# Tuning a minibinder against a TetR/AcrR family regulator

The target is a TetR/AcrR family transcriptional regulator from Proteus mirabilis.

Target sequence: MRECYLLQVKHAVQKLDEVPTYDDKWQELTALFSLCVDHIYQCKNELIPLQEVISVLGWKEWEEIDANILIPRIQHCVDILFAEKQICAYSPAIVVNLIYGFITHIAINLKNEASLPKEACSDFKAIFADFLIGVKQASPQRHHHMA

Starting minibinder, 94 residues: SKKKIPALALDIAELAHDLINKELSEKEIKEKLDETAKLLREYIKEVKNSPEKIGFKPLAGALAMYAFKVKEKQPEFISKEFQEAFEELEKLIN

This is the structural model for those sequences.
Amino acid sequence: MRECYLLQVKHAVQKLDEVPTYDDKWQELTALFSLCVDHIYQCKNELIPLQEVISVLGWKEWEEIDANILIPRIQHCVDILFAEKQICAYSPAIVVNLIYGFITHIAINLKNEASLPKEACSDFKAIFADFLIGVKQASPQRHHHMA
Amino acid sequence: SKKKIPALALDIAELAHDLINKELSEKEIKEKLDETAKLLREYIKEVKNSPEKIGFKPLAGALAMYAFKVKEKQPEFISKEFQEAFEELEKLIN
Repeated sequence: MRECYLLQVKHAVQKLDEVPTYDDKWQELTALFSLCVDHIYQCKNELIPLQEVISVLGWKEWEEIDANILIPRIQHCVDILFAEKQICAYSPAIVVNLIYGFITHIAINLKNEASLPKEACSDFKAIFADFLIGVKQASPQRHHHMA
Repeated sequence: SKKKIPALALDIAELAHDLINKELSEKEIKEKLDETAKLLREYIKEVKNSPEKIGFKPLAGALAMYAFKVKEKQPEFISKEFQEAFEELEKLIN
């Protein structure tokens, strides 16, 4: 169990490294999210159910492994957007935590295959796009482009 | 806009973040807990009313993580309304 999960993590890391660096960090966040969702869906029949992983590793060890791979890539993008004042109303921690939590719970719901039909990927991506719009709408600079 | 579910999730997370991390007066804690419970119930209603939007369920999971941390940080002030909203949220996400 543990060794099989670590191989899954290794494969996910290799996939994340394939996402290019974008000048537009909104596009990079979108690319990261889309890759995660597509990977989860492609591997849903091959993935070890997360409840089994947590029962072997424990919640803390699982979180430390998974967070150390994904969170740094999300954090990097959000920190740049915050430094560029494209995110103003919410702290980077809130934005990062919700993105990570959303991806994590998509993966958790994979254990319930009936609740993740093939159409789910487009719905997850649409909700994420609306989430990013919500983060942007709190920034005064965005309104100038809409007029 | 309260019509946009991701924006509602951001507002809930902001209230929860403040309850976990900021030095707040008793009045501020109670006000933020009441507002958090209200917004959680709105989110739960939207999930139940939109079964075709299956992504609302894992996003509810992200909110449940925040709500759990609020309960750990502010145990003396958790209202019945907050506890009921949290329990409904947990049922929603299994």

The site is largely helical. Target Ile94, Leu98, Phe102, Ile106, Phe124, Ile127 and Phe131 form a hydrophobic surface, accompanied by the more polar Tyr90, Asn97, His105 and Asp130. The starting binder meets it with helices 1 and 3.

All structures and outcomes here are computed predictions, not laboratory measurements. Each variant adds binder mutations to the reference, meaning the best design so far, and is compared with it.

## 1. Valine in place of Thr36, leucine in place of Lys57

For these mutations, the predicted binding verdict is favorable. Binder position 36, in helix 2, has no lasting target contact in either form. In helix 3, Lys57 grazes target Asn109 and Ser115, while leucine finds no steady partner. Elsewhere, binder Glu52 gains target Ile127 and binder Leu59 gains target Phe131, as binder Ile54 loses contacts. The benefit may be indirect, and neither mutation can claim it alone. Both enter the reference.

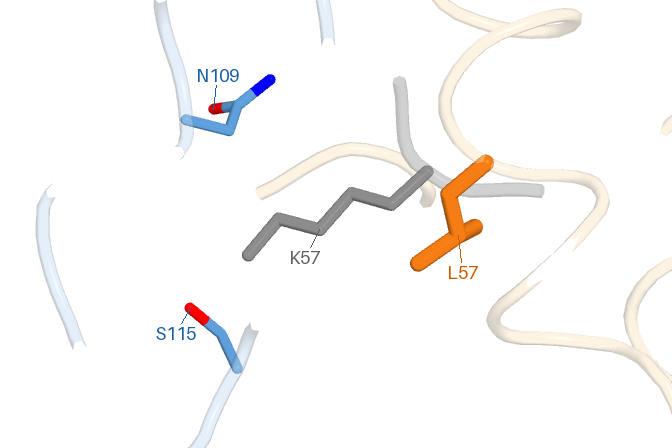
Leucine (orange) in place of binder Lys57 (gray), with target Asn109 and Ser115 (blue). Throughout, dashed lines are the polar contacts of just the one model drawn; the text follows the consensus of the predictions, so the two can differ.

## 2. Methionine in place of Lys38, threonine in place of Ile54

Swap these in and the design is expected to bind much like the reference. Binder position 38, in helix 2, gives up a faint touch on target Met146. Binder Ile54 only skims target Ser115, Ala120 and Phe124, whereas threonine rests on target Pro117. Neither original side chain seems to contribute much, and the reference stands.

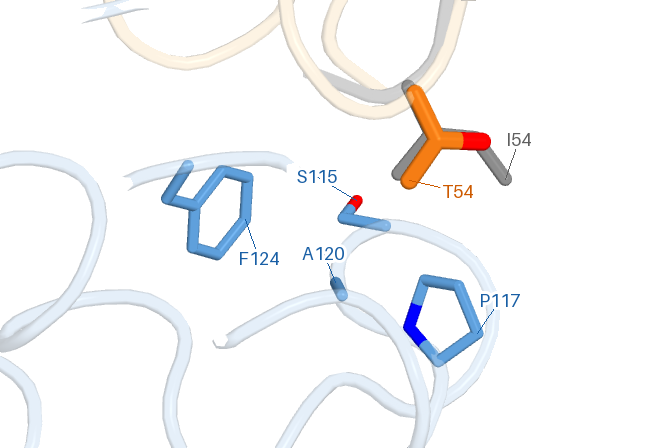
Threonine in place of binder Ile54, with target Ser115, Pro117, Ala120 and Phe124.

## 3. Histidine in place of Leu15, isoleucine in place of His17

Modeling suggests that these helix 1 mutations greatly loosen binding. In the reference, binder His17 lies against target Ile94, while binder Leu15 has no steady target partner. The variant cannot be placed reliably, so its contacts offer no explanation. A polar residue at 15 might disturb the binder's own fold, but that is conjecture. Neither is kept.

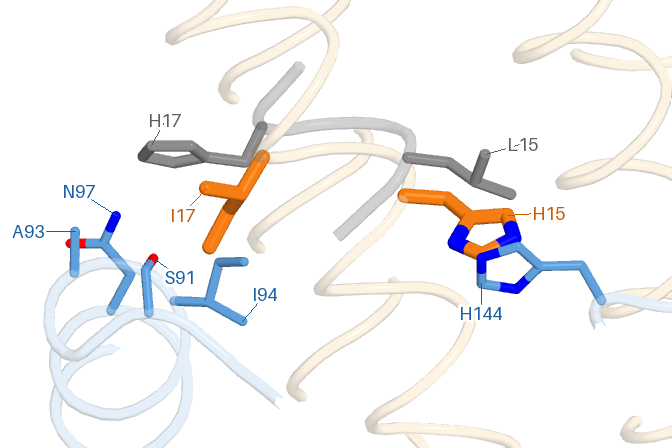
Isoleucine in place of binder His17 and histidine in place of Leu15, laid onto the reference pose, with target Ser91, Ala93, Ile94 and Asn97.

## 4. Phenylalanine in place of Pro6, lysine in place of Asp34

By the model's reckoning, this variant binds more strongly than the reference. In helix 1, binder Pro6 meets only target Phe131, while phenylalanine also reaches target Ile127 and Asp130. Binder Lys2 gains a salt bridge to that aspartate. Position 34, in binder helix 2, stays off the interface. Replacing proline may favor the helix and cover more surface, though the mutations are not tested separately. Both are carried forward.

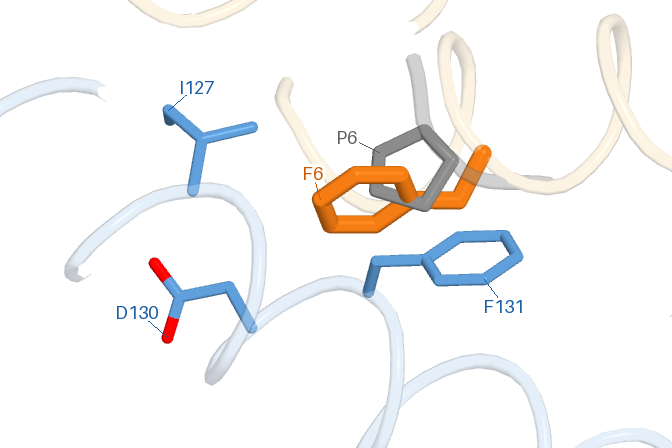
Phenylalanine in place of binder Pro6, with target Ile127, Asp130 and Phe131.

## 5. Valine in place of Ala13, glutamine in place of Pro58

These mutations are predicted to render the binder far less potent. Binder Pro58, in helix 3, nestles among target Phe102, His105, Ile106 and Phe124. Glutamine adds hydrogen bonds to target His105 and Asn109, but probably pays for bringing a longer, polar side chain into a mostly oily pocket. Valine at binder position 13 keeps target Leu98 and adds Ile94, and may share the blame. The reference is unchanged.

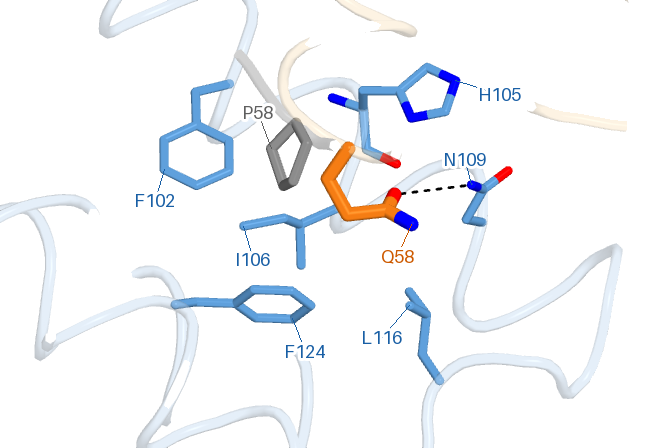
Glutamine in place of binder Pro58, with target Phe102, His105, Ile106, Asn109 and Phe124.

## 6. Methionine in place of both Ala13 and Leu39

The model estimates that this pair leaves binding about the same. In helix 1, binder Met13 extends beyond alanine's partner, target Leu98, to Ile94 and Asn97. Meanwhile binder Ala62 and Tyr66 lose that leucine, so gains and losses may cancel. Binder position 39 makes no lasting target contact. Neither mutation is adopted.

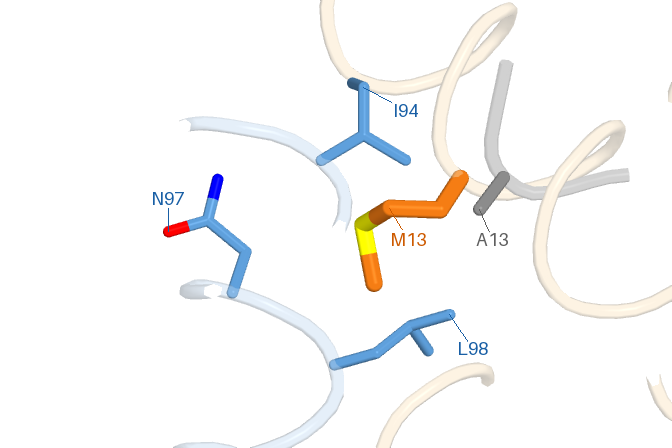
Methionine in place of binder Ala13, with target Ile94, Asn97 and Leu98.

## 7. Isoleucine in place of Phe6, threonine in place of Glu14

Here the computed binding verdict is neutral. Binder Ile6 retains target Asp130 and Phe131 but not Ile127. Binder Thr14 retains target Ile94 but not Tyr90, which also loses its hydrogen bond to binder Asp11. An aromatic ring at position 6 therefore appears dispensable. The reference stays.

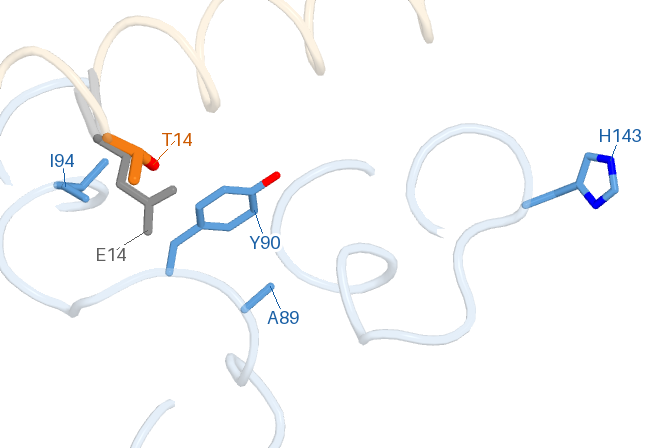
Threonine in place of binder Glu14, with target Ala89, Tyr90, Ile94 and His143.

## 8. Glutamate in place of Asp11, methionine in place of Ala62

Make these swaps and predicted binding ends up much weaker. Binder position 11 trades its hydrogen bond to target Tyr90 for glancing contact with target His143 and His144. Binder Ala62, in helix 3, sits against target Leu98 and Gly101. Methionine also reaches target His105, but binder Tyr66 loses its packing. Because glycine lets a neighboring helix approach closely, bulk here plausibly wedges the surfaces apart. Both mutations are dropped.

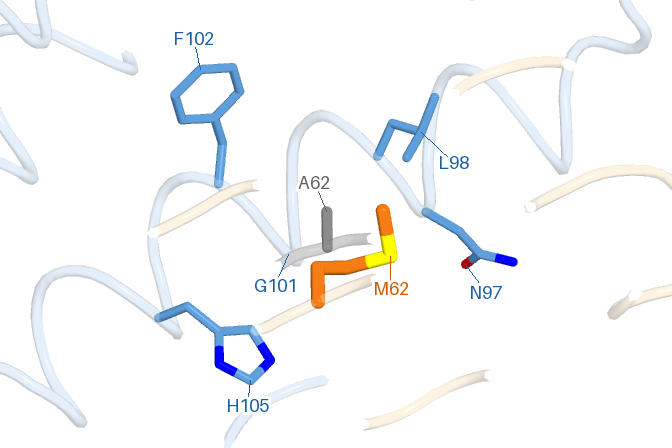
Methionine in place of binder Ala62, with target Leu98, Gly101 and His105.

## 9. Leucine in place of Glu14, aspartate in place of Pro58

The modeling points to much looser binding with this pair. No trustworthy arrangement emerges, so only the old contacts are known: binder Glu14 on target Tyr90 and Ile94, and binder Pro58 in the pocket around target Phe102. Burying aspartate's charge there is a likely cost, though the leucine may also matter. The reference holds.

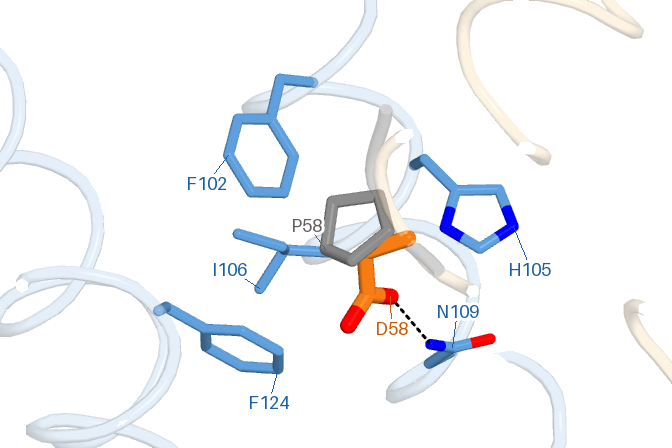
Aspartate in place of binder Pro58, with target Phe102, His105, Ile106 and Phe124.

## 10. Phenylalanine in place of Ala62, leucine in place of Tyr66

As the model sees it, this variant is a weaker binder than the reference. Binder Tyr66 hydrogen-bonds to target Asn97 and leans on it and Leu98, whereas leucine hardly reaches the asparagine. Binder Phe62 adds target Asn97 and His105, while several helix 1 contacts disappear. Either crowding or the missing tyrosine could be responsible, and neither mutation is retained.

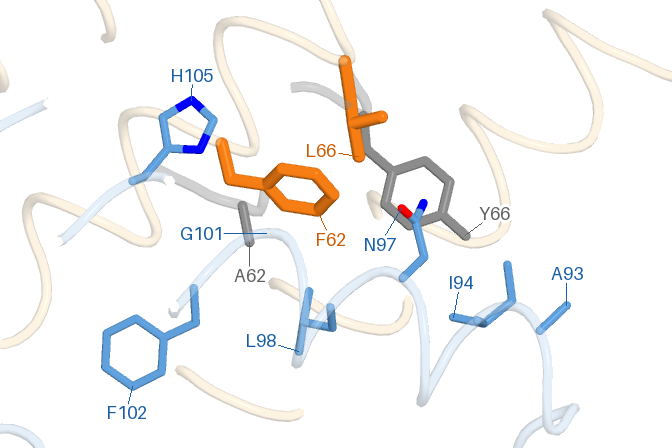
Phenylalanine in place of binder Ala62 and leucine in place of Tyr66, with target Asn97, Leu98, Gly101 and His105.

## 11. Arginine in place of Ala7, glutamine in place of Leu63

These mutations are expected to leave the binder about equally potent. In helix 1, binder Ala7 just brushes target Tyr90. Arginine hydrogen-bonds to it and lies against it and target Ala138. Binder position 63 only skims target Leu98 either way. The new bond brings no evident net gain, perhaps because water competes for it. The reference remains.

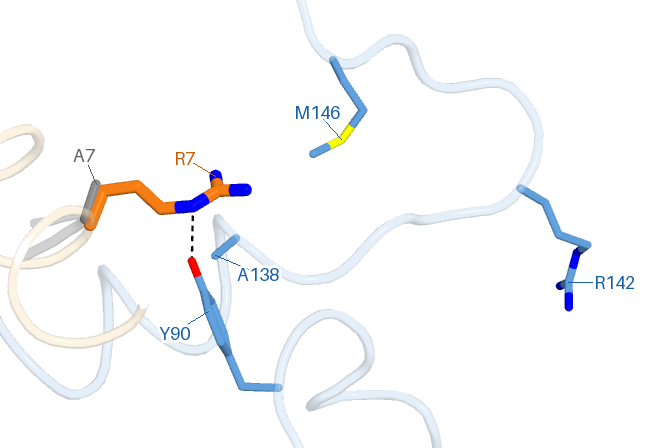
Arginine in place of binder Ala7, with target Tyr90, Ala138, Arg142 and Met146.

## 12. Leucine in place of Phe56, tyrosine in place of Leu59

The model estimates that these helix 3 mutations sharply diminish binding. Binder position 56 keeps target Ile127. Binder Tyr59 keeps target Phe102 and Phe131 and adds Ile127, while binder Tyr66 loses target Leu98. These modest shifts do not explain so large a drop, although tyrosine's bulk and hydroxyl may suit the hydrophobic surroundings poorly. The pair is set aside.

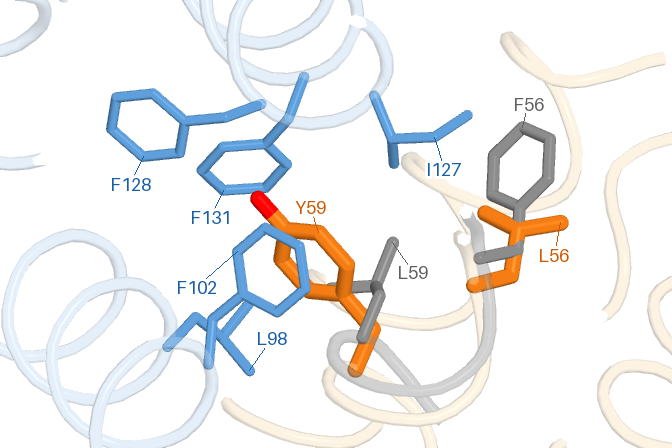
Tyrosine in place of binder Leu59 and leucine in place of Phe56, with target Phe102, Ile127 and Phe131.

## 13. Phenylalanine in place of both Ala13 and Ala62

The predicted binding verdict on this pair is strongly unfavorable. Binder position 13 moves from target Leu98 to Ile94 and Asn97, and binder Phe62 adds target His105. Binder Leu59 loses target Phe102, and binder Tyr66 loses its hydrogen bond. Every variant enlarging position 62 fares worse, which suggests limited room, although each carries a second mutation. The reference stands.

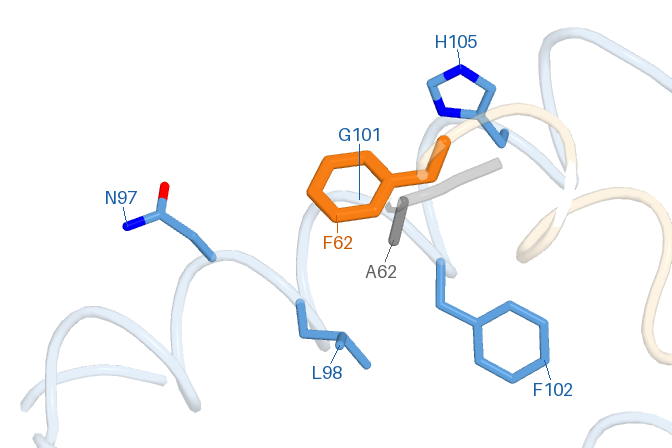
Phenylalanine in place of binder Ala62, with target Leu98, Gly101, Phe102 and His105.

## 14. Histidine in place of Phe6, glutamate in place of Met65

Introduce these and computed binding ends up much like the reference's. Binder His6 still rests on target Asp130 and Phe131, and hydrogen-bonds to the backbone of target Ile127 and Phe131. In helix 3, binder position 65 leaves target Tyr100 for a hydrogen bond to target His105. Polar contacts may be compensating for lost packing. Neither mutation is carried forward.

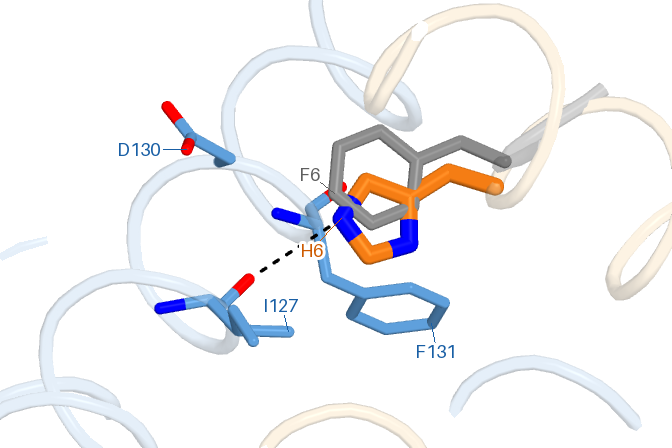
Histidine in place of binder Phe6, with target Ile127, Asp130 and Phe131.

## 15. Alanine in place of Leu39, arginine in place of Pro58

By the model's reckoning, this variant binds far more weakly. Binder Arg58 keeps proline's partners, adds target Asn109 and forms a salt bridge with target Glu113. Yet binder Leu59, Tyr66 and Ile93 each lose packing, suggesting that a long, charged residue unsettles the fit. Binder Ala39, off the interface, could also weaken the fold. Both are discarded.

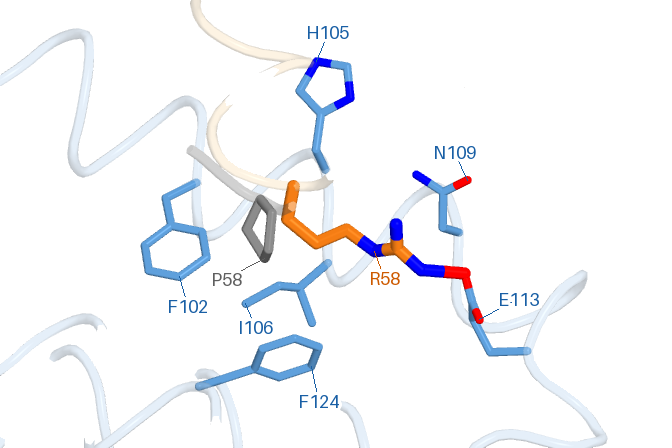
Arginine in place of binder Pro58, with target Phe102, His105, Ile106, Glu113 and Phe124.

## 16. Leucine in place of Gly55, serine in place of Ile93

This pair is predicted to leave binding potency roughly unchanged. In helix 3, binder Leu55 settles on target Asp123, Phe124 and Ile127, which glycine only grazes. In helix 4, binder position 93 exchanges packing against target His105 for a slight touch on target Asn109. The effects may offset each other, and the reference is retained.

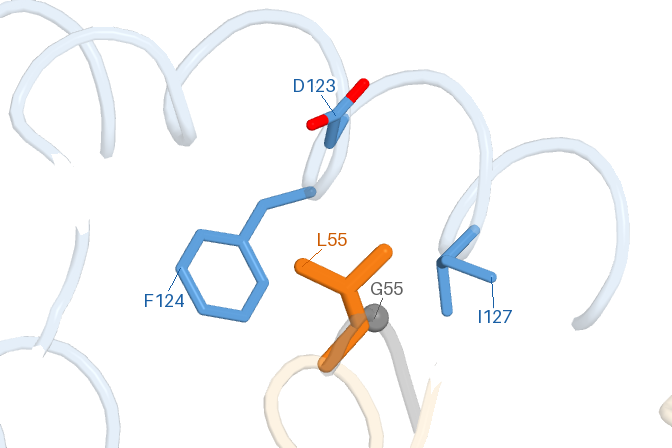
Leucine in place of binder Gly55, with target Asp123, Phe124 and Ile127.

## What this target wants from a binder

The best design is variant 4, which carries Phe6, Lys34, Val36 and Leu57. It is predicted to bind far better than the start, with a confidently modeled interface.

Final sequence: SKKKIFALALDIAELAHDLINKELSEKEIKEKLKEVAKLLREYIKEVKNSPEKIGFLPLAGALAMYAFKVKEKQPEFISKEFQEAFEELEKLIN

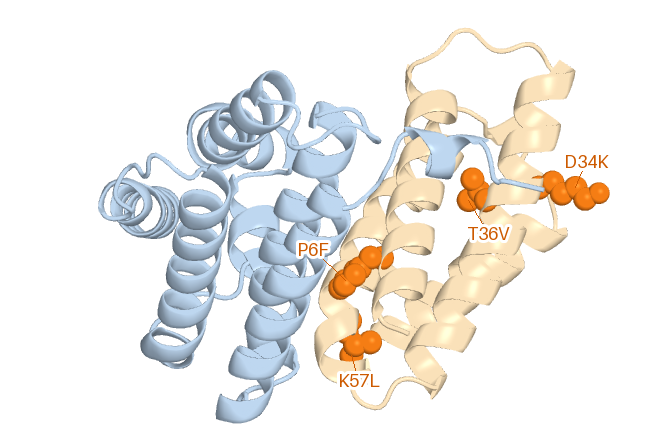
The final complex, with the target pale blue, the binder pale orange and side chains that differ from the start as orange spheres.

The predictions favor a close, largely hydrophobic fit along binder helix 3. That means compact, nonpolar Pro58 in the pocket of target Phe102, His105, Ile106 and Phe124, and small Ala62 opposite target Gly101. They also favor keeping binder Phe56 on target Ile127, binder Leu59 on target Phe102 and Phe131, and binder Tyr66 hydrogen-bonded to target Asn97.

In helix 1, binder Leu10, never mutated, spans target Tyr90, Leu98, Phe131 and Val135, while binder Glu14 and His17 cover target Ile94. Binder position 6 appears to accept phenylalanine, isoleucine or histidine against target Phe131, and position 13 accepts alanine or methionine.

The predictions disfavor polar or charged residues at binder position 58, bulk at 62, and the paired changes tried at 15 and 17 and at 56 and 59. Since mutations always come in pairs here, these preferences are inferences. Overall, the predictions favor preserving the snug central packing over adding hydrogen bonds or salt bridges at its expense.